# Side-chain replacements in a nanobody against a Mesorhizobium glutaredoxin

The surface covered by this nanobody lay on a glutaredoxin from an unclassified Mesorhizobium. It comprised several loops and parts of the adjoining helices, around the protein's Cys-Thr-Pro-Cys motif. All structures and binding effects described here came from computation, not measurement.

Target sequence: MRKIEIYGRQGCTPCANAKKFCAEHGFNFVYRDVIEDPQARAEMLARNPKATTVPQIFIGDTLVGGYAELSGRPLNELQQMIGE

Starting nanobody: QVQLVETGGGLVQAGGSLRLSCAASGRTFSKYDIAWFRQAPGTEREFVALIDWDGGPVYADSVKGRFVISRDNDKNMAYLQMNSLKSEDTAIYYCGAISIGGSLDFFSPKAYDYWGQGTQVTVSS

Predicted structure:
Amino acid sequence: MRKIEIYGRQGCTPCANAKKFCAEHGFNFVYRDVIEDPQARAEMLARNPKATTVPQIFIGDTLVGGYAELSGRPLNELQQMIGE
Amino acid sequence: QVQLVETGGGLVQAGGSLRLSCAASGRTFSKYDIAWFRQAPGTEREFVALIDWDGGPVYADSVKGRFVISRDNDKNMAYLQMNSLKSEDTAIYYCGAISIGGSLDFFSPKAYDYWGQGTQVTVSS
């Protein structure tokens, strides 16, 4: 069972929306603040070197993208990616 | 397109307070993050504070605890309440708008799509 990882920051509405989306659908997630935690920023950029915005959302090793990509993907596909 | 106009600048004594307003004309104010920057003579424009479209603020370390950013999306206004002003706060203050939420470059003036013309704040000792 793979978890959702959300790299985000304060003052970021799509970051908040991604957390809300996961909570509303019962998806477990881990949230990492990339401004307050330099280790999180380094890991995010290692996993997606092209990132210029947050959120950056992963399910396991797979990059989903930002909030639009997460919320726009069919729920059954998200559940398959999580492995439930 | 968005036009931004700052008001509320002026002369104030150290330790005093001032409230800046940023009025936006445009139909999509609620889709922008709004930020304040400032520029003193001989320096680059520096980040002061940002408020996202849901009211989440971010502050520069130099103003945390003294400045409060807020917004009223119904009135297309953003505000900067500046308390405990110091001579180092003397600058032209600019409001800026960025349409991309979650920018990692929000500290940089280059990330912003629209700017006002600025309002002078002068803090006397």

Residues are numbered sequentially along each chain, not by an antibody scheme. In the starting binder's CDR2 loop, D52 hydrogen-bonded to target C12 and T13, W53 and D54 lay against T13, and V58 rested on target Q10. In CDR3, the backbones of G102, S103 and L104 bonded to target V54, R9 and T52, respectively. Binder L104 also packed against target T52, T53 and V54, and binder F106 against target R9 and I35.

1. With G101→S and S103→A in CDR3, predicted binding went up. Binder G101 had only grazed target P14, T53 and V54, whereas serine settled against P14. Alanine kept the backbone bond to target R9, which needs no side-chain hydroxyl, and binder L104 gained contact with target M44. Closer packing may explain the gain, although neither replacement was tested alone. This mutant became the parent, the design on which further replacements were made.

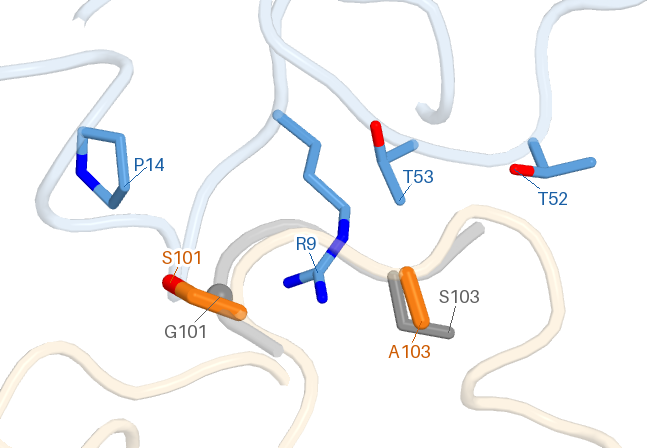
G101→S and S103→A near target R9, P14, T52 and T53, with old side chains in gray, new ones in orange and target residues in blue. Dashes in these pictures mark polar contacts in a single prediction; some don't hold up in repeat predictions, and the text doesn't count them.

2. Following V58→T in CDR2, computed affinity decreased relative to the parent. Valine had packed against target Q10. The similarly shaped threonine instead hydrogen-bonded to target R9 and the Q10 backbone, while binder A103 lost its bond to R9. The new polar contacts apparently did not repay what was given up, and the parent was kept.

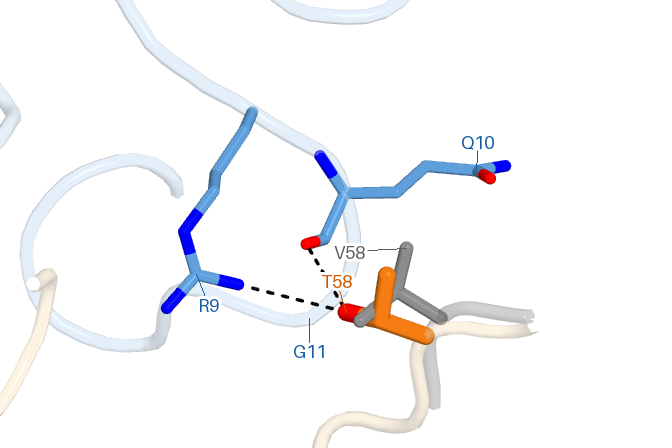
V58→T beside target R9, Q10 and G11.

3. For the mutant with G102→K and F106→I, the predicted verdict was a severely impaired binder. In the parent, G102 had bonded backbone to backbone with target V54, and F106 had covered target R9 and I35. The mutant could not be placed reliably on the target and was dropped. Lysine may have crowded a close backbone approach, or isoleucine may have been a poor substitute for the flat ring.

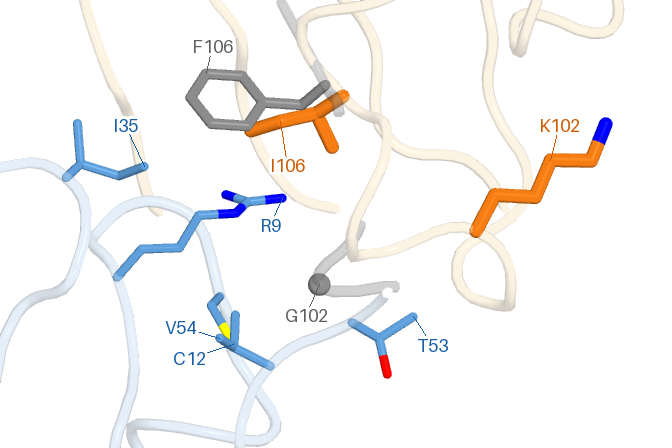
G102→K and F106→I laid onto the parent's pose, with target R9, C12, I35, T53 and V54.

4. According to the model, V58→I probably boosted affinity. Larger by one methylene group, isoleucine kept the contact with target Q10 and also reached target I35, while binder D52 added packing against target T13. The longer nonpolar side chain plausibly fitted this patch more fully. This mutant became the parent.

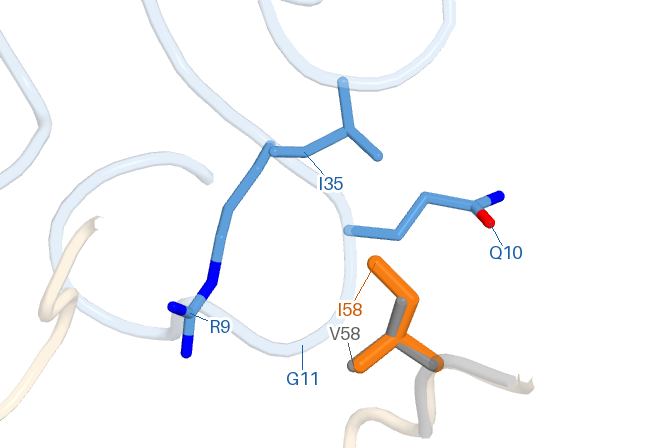
V58→I with target R9, Q10, G11 and I35.

5. With I58→Q, modelled binding stayed about where it was. Glutamine still lay against target Q10 but no longer reached I35, which suggested that the I35 contact was not the whole reason for isoleucine's advantage over valine. Glutamine's methylene groups may have supplied enough packing despite its polar tip. Isoleucine was retained.

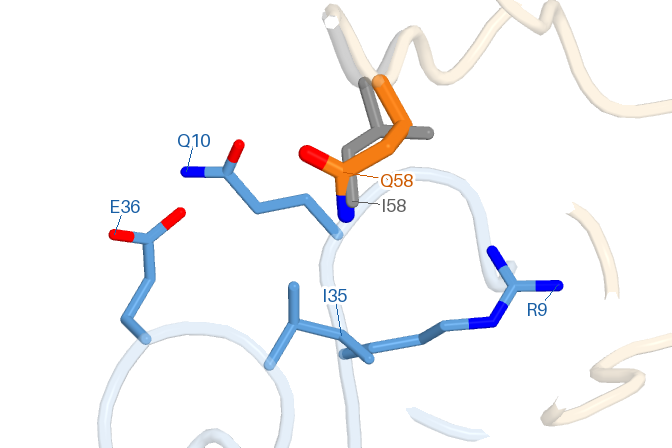
I58→Q near target R9, Q10, I35 and E36.

6. Expected affinity following D52→L and L104→F fell far below the parent's. Binder D52 had hydrogen-bonded to the target backbone at C12 and T13 and to the T13 side chain, which a leucine side chain cannot do. Binder L104 had nestled among target M44, T52 and T53, where a rigid ring might fit less well. No dependable binding geometry emerged, and either replacement could have been responsible. Neither was kept.

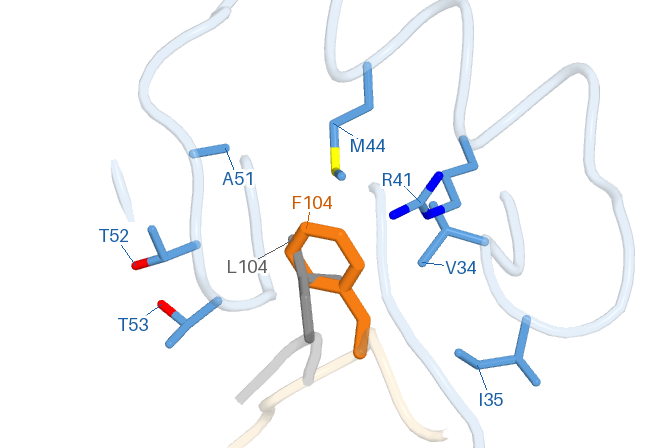
L104→F among target V34, I35, R41, M44, A51, T52 and T53.

7. The mutant carrying A103→L and F106→L was judged, in prediction, a much poorer binder. Binder A103 had held target R9 through its backbone, while F106 lay against R9 and I35, so both replacements altered the surroundings of one arginine. Added bulk or loss of the aromatic face may have disturbed it, but the mutant's placement was too uncertain to tell. The parent stood.

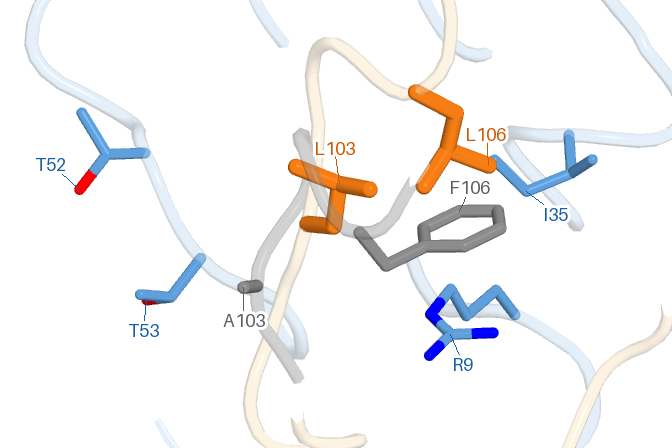
A103→L and F106→L beside target R9, I35, T52 and T53.

8. By the model's account, G56→Y with L104→Q probably lowered affinity sharply. Binder G56 had just brushed target G11, and L104 had packed against target M44, T52 and T53. The mutant had no trustworthy pose and was discarded. Tyrosine may have been too large for its position, or glutamine too polar for the site that leucine had filled.

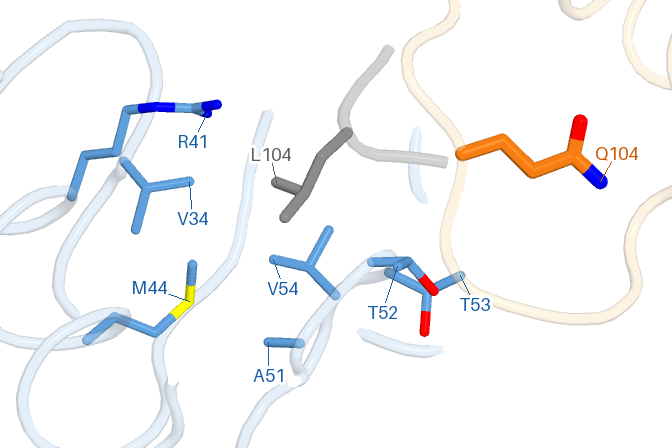
L104→Q laid onto the parent's pose, with target V34, R41, M44 and A51 through V54.

9. With G56→A, predicted binding rose. The added methyl group turned a glancing approach to target G11 into steady packing, and binder W53 gained contact with target P14. Because a glycine leaves the target's backbone exposed, a small nonpolar group was plausibly enough to cover it. This mutant became the parent.

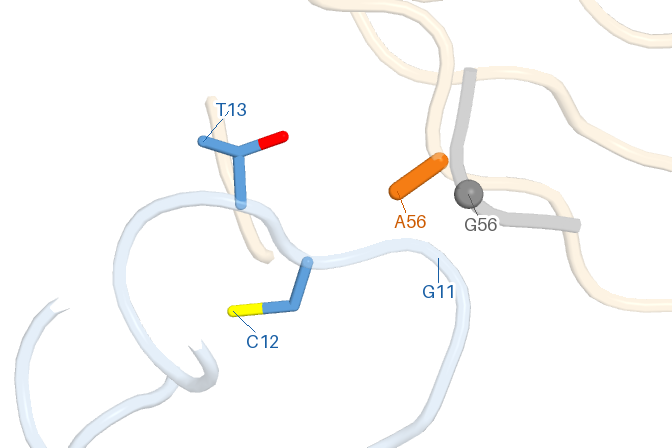
G56→A next to target G11, C12 and T13.

10. Following S99→D in CDR3, computed affinity was roughly maintained. Neither serine nor aspartate made a lasting contact with the target, which probably explains why the added negative charge mattered little. The parent kept its serine.

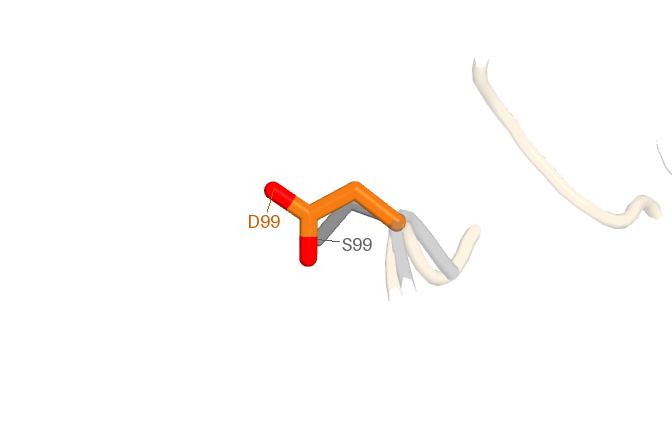
S99→D, with no target residue near enough to be drawn.

11. For the F107→Y mutant, the modelled verdict was an approximately equivalent binder. Phenylalanine had no persistent partner on the target, and tyrosine only skimmed target R41. A hydroxyl at the rim of an interface can remain solvated and so may add little. The replacement was not carried forward.

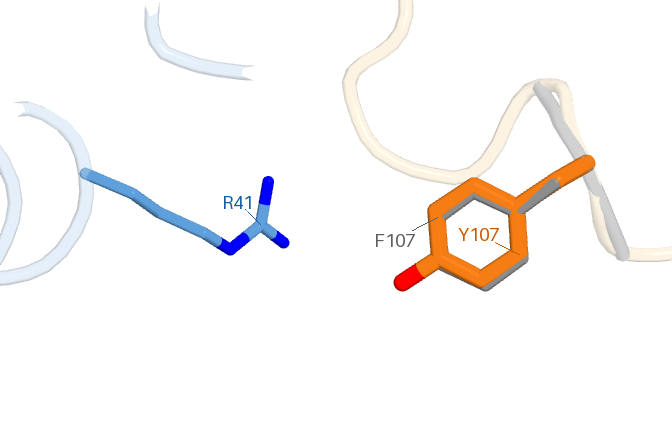
F107→Y near target R41.

12. The model indicated that D52→H probably reduced affinity greatly. Aspartate had rested on target G11 and bonded to both the backbone and the side chain of T13. That threonine lies at the start of a helix, where free backbone NH groups typically welcome a carboxylate. The bulkier histidine, lacking the negative charge, presumably could not take over this role. No reliable complex was obtained, and aspartate stayed.

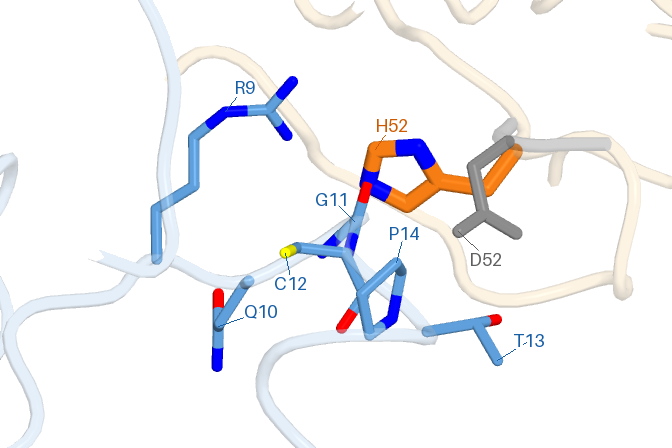
D52→H laid onto the parent's pose, with target R9 through P14.

13. With L104→Y, expected binding went down steeply. Leucine had packed against target M44, T52 and T53. Tyrosine kept M44 and T52, including the backbone bond, reached target R41 and L45, and bonded to the target A51 backbone, but lost T53. These contacts did not readily explain so large a loss, although accommodating a bigger, more polar side chain may have been costly. Leucine was retained.

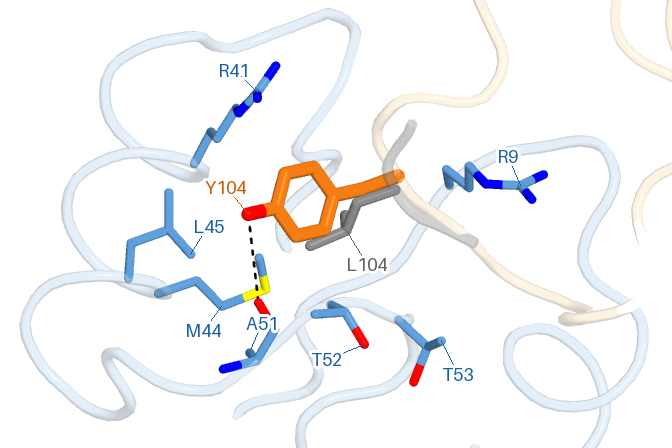
L104→Y among target R9, R41, M44, L45, A51, T52 and T53.

14. Predicted affinity following D52→N decreased greatly from the parent's. Asparagine nearly matches aspartate in size, yet this mutant had no well-defined position on the target. The parent's bonds to target T13 therefore seemed to depend on the charged carboxylate, with both oxygens able to accept hydrogen bonds. The mutant was set aside.

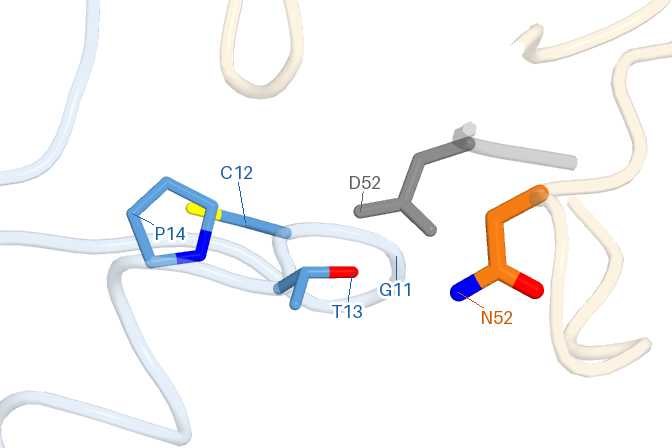
D52→N beside target G11, C12, T13 and P14.

15. For D52→N combined with D54→F, the computed verdict was a greatly weakened binder. Both aspartates had contacted target T13, and the mutant's contacts could not be assigned with confidence. Since D52→N alone had sufficed for a large loss, the result showed only that phenylalanine did not rescue it. The parent was unchanged.

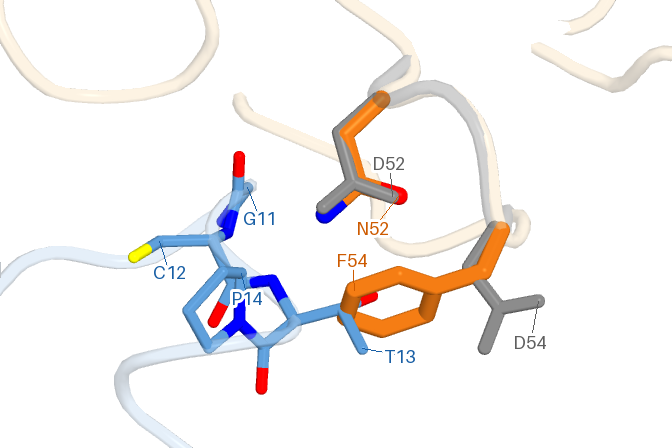
D52→N and D54→F laid onto the parent's pose, with target G11 through P14.

16. In the model, A56→P probably lowered affinity by a wide margin. Alanine's packing on target G11 gave way to a backbone bond from position 56, while binder P57 lost its own backbone bond to G11. Binder I58 also lost contact with G11, and W53 with target P14. New contacts from binder D52 to target C12 and binder S101 to P14 evidently did not compensate. Adjacent prolines may have forced CDR2 into a less suitable shape, and alanine was kept.

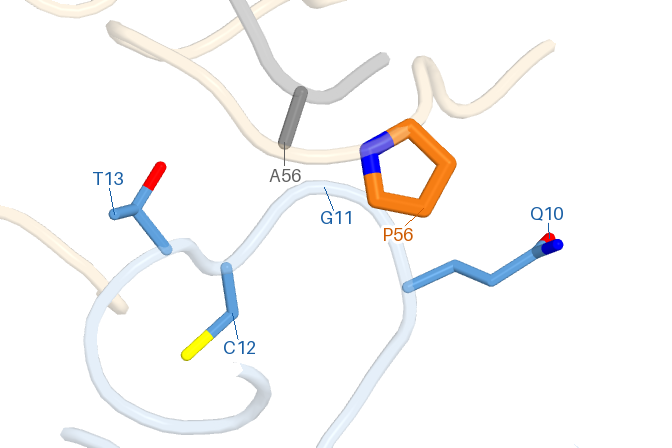
A56→P with target Q10, G11, C12 and T13.

The best design overall was mutant 9, which carried G56→A, V58→I, G101→S and S103→A. It was predicted to bind far better than the starting nanobody, and its interface was modelled with confidence.

Final nanobody: QVQLVETGGGLVQAGGSLRLSCAASGRTFSKYDIAWFRQAPGTEREFVALIDWDGAPIYADSVKGRFVISRDNDKNMAYLQMNSLKSEDTAIYYCGAISISGALDFFSPKAYDYWGQGTQVTVSS

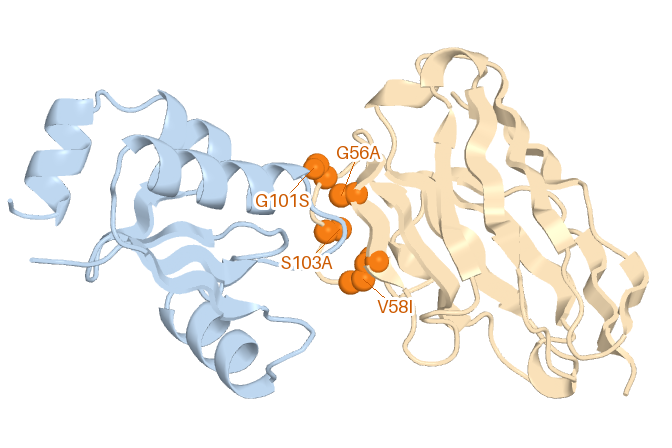
The whole final complex, with the target in pale blue, the binder in pale orange and side chains that differ from the start as orange spheres.

Against this target, the predictions favored a CDR2 fitted closely to the stretch from target Q10 to P14. The clearest preference was for aspartate at binder position 52, bonded to target T13, with W53 and D54 packed alongside. A small alanine suited position 56, beside the backbone bond from binder P57 to target G11. Position 58 did best with isoleucine, which finally lay against target Q10 and G11, or about equally with glutamine. Framework K64 formed a salt bridge with target E36, close to the like-charged binder D61, but neither binder position was varied.

In CDR3, the predictions favored small residues at positions 101 to 103, with backbone bonds to target V54 and R9, and leucine at 104 against target M44, T52 and T53. Phenylalanine at 106 covered target R9 and I35, although it, like G102, was replaced only in double mutants. Positions 99 and 107 tolerated the replacements tried. The predictions argued against removing the carboxylate at 52, and against proline at 56, threonine at 58 or tyrosine at 104, even though those last three each made new hydrogen bonds.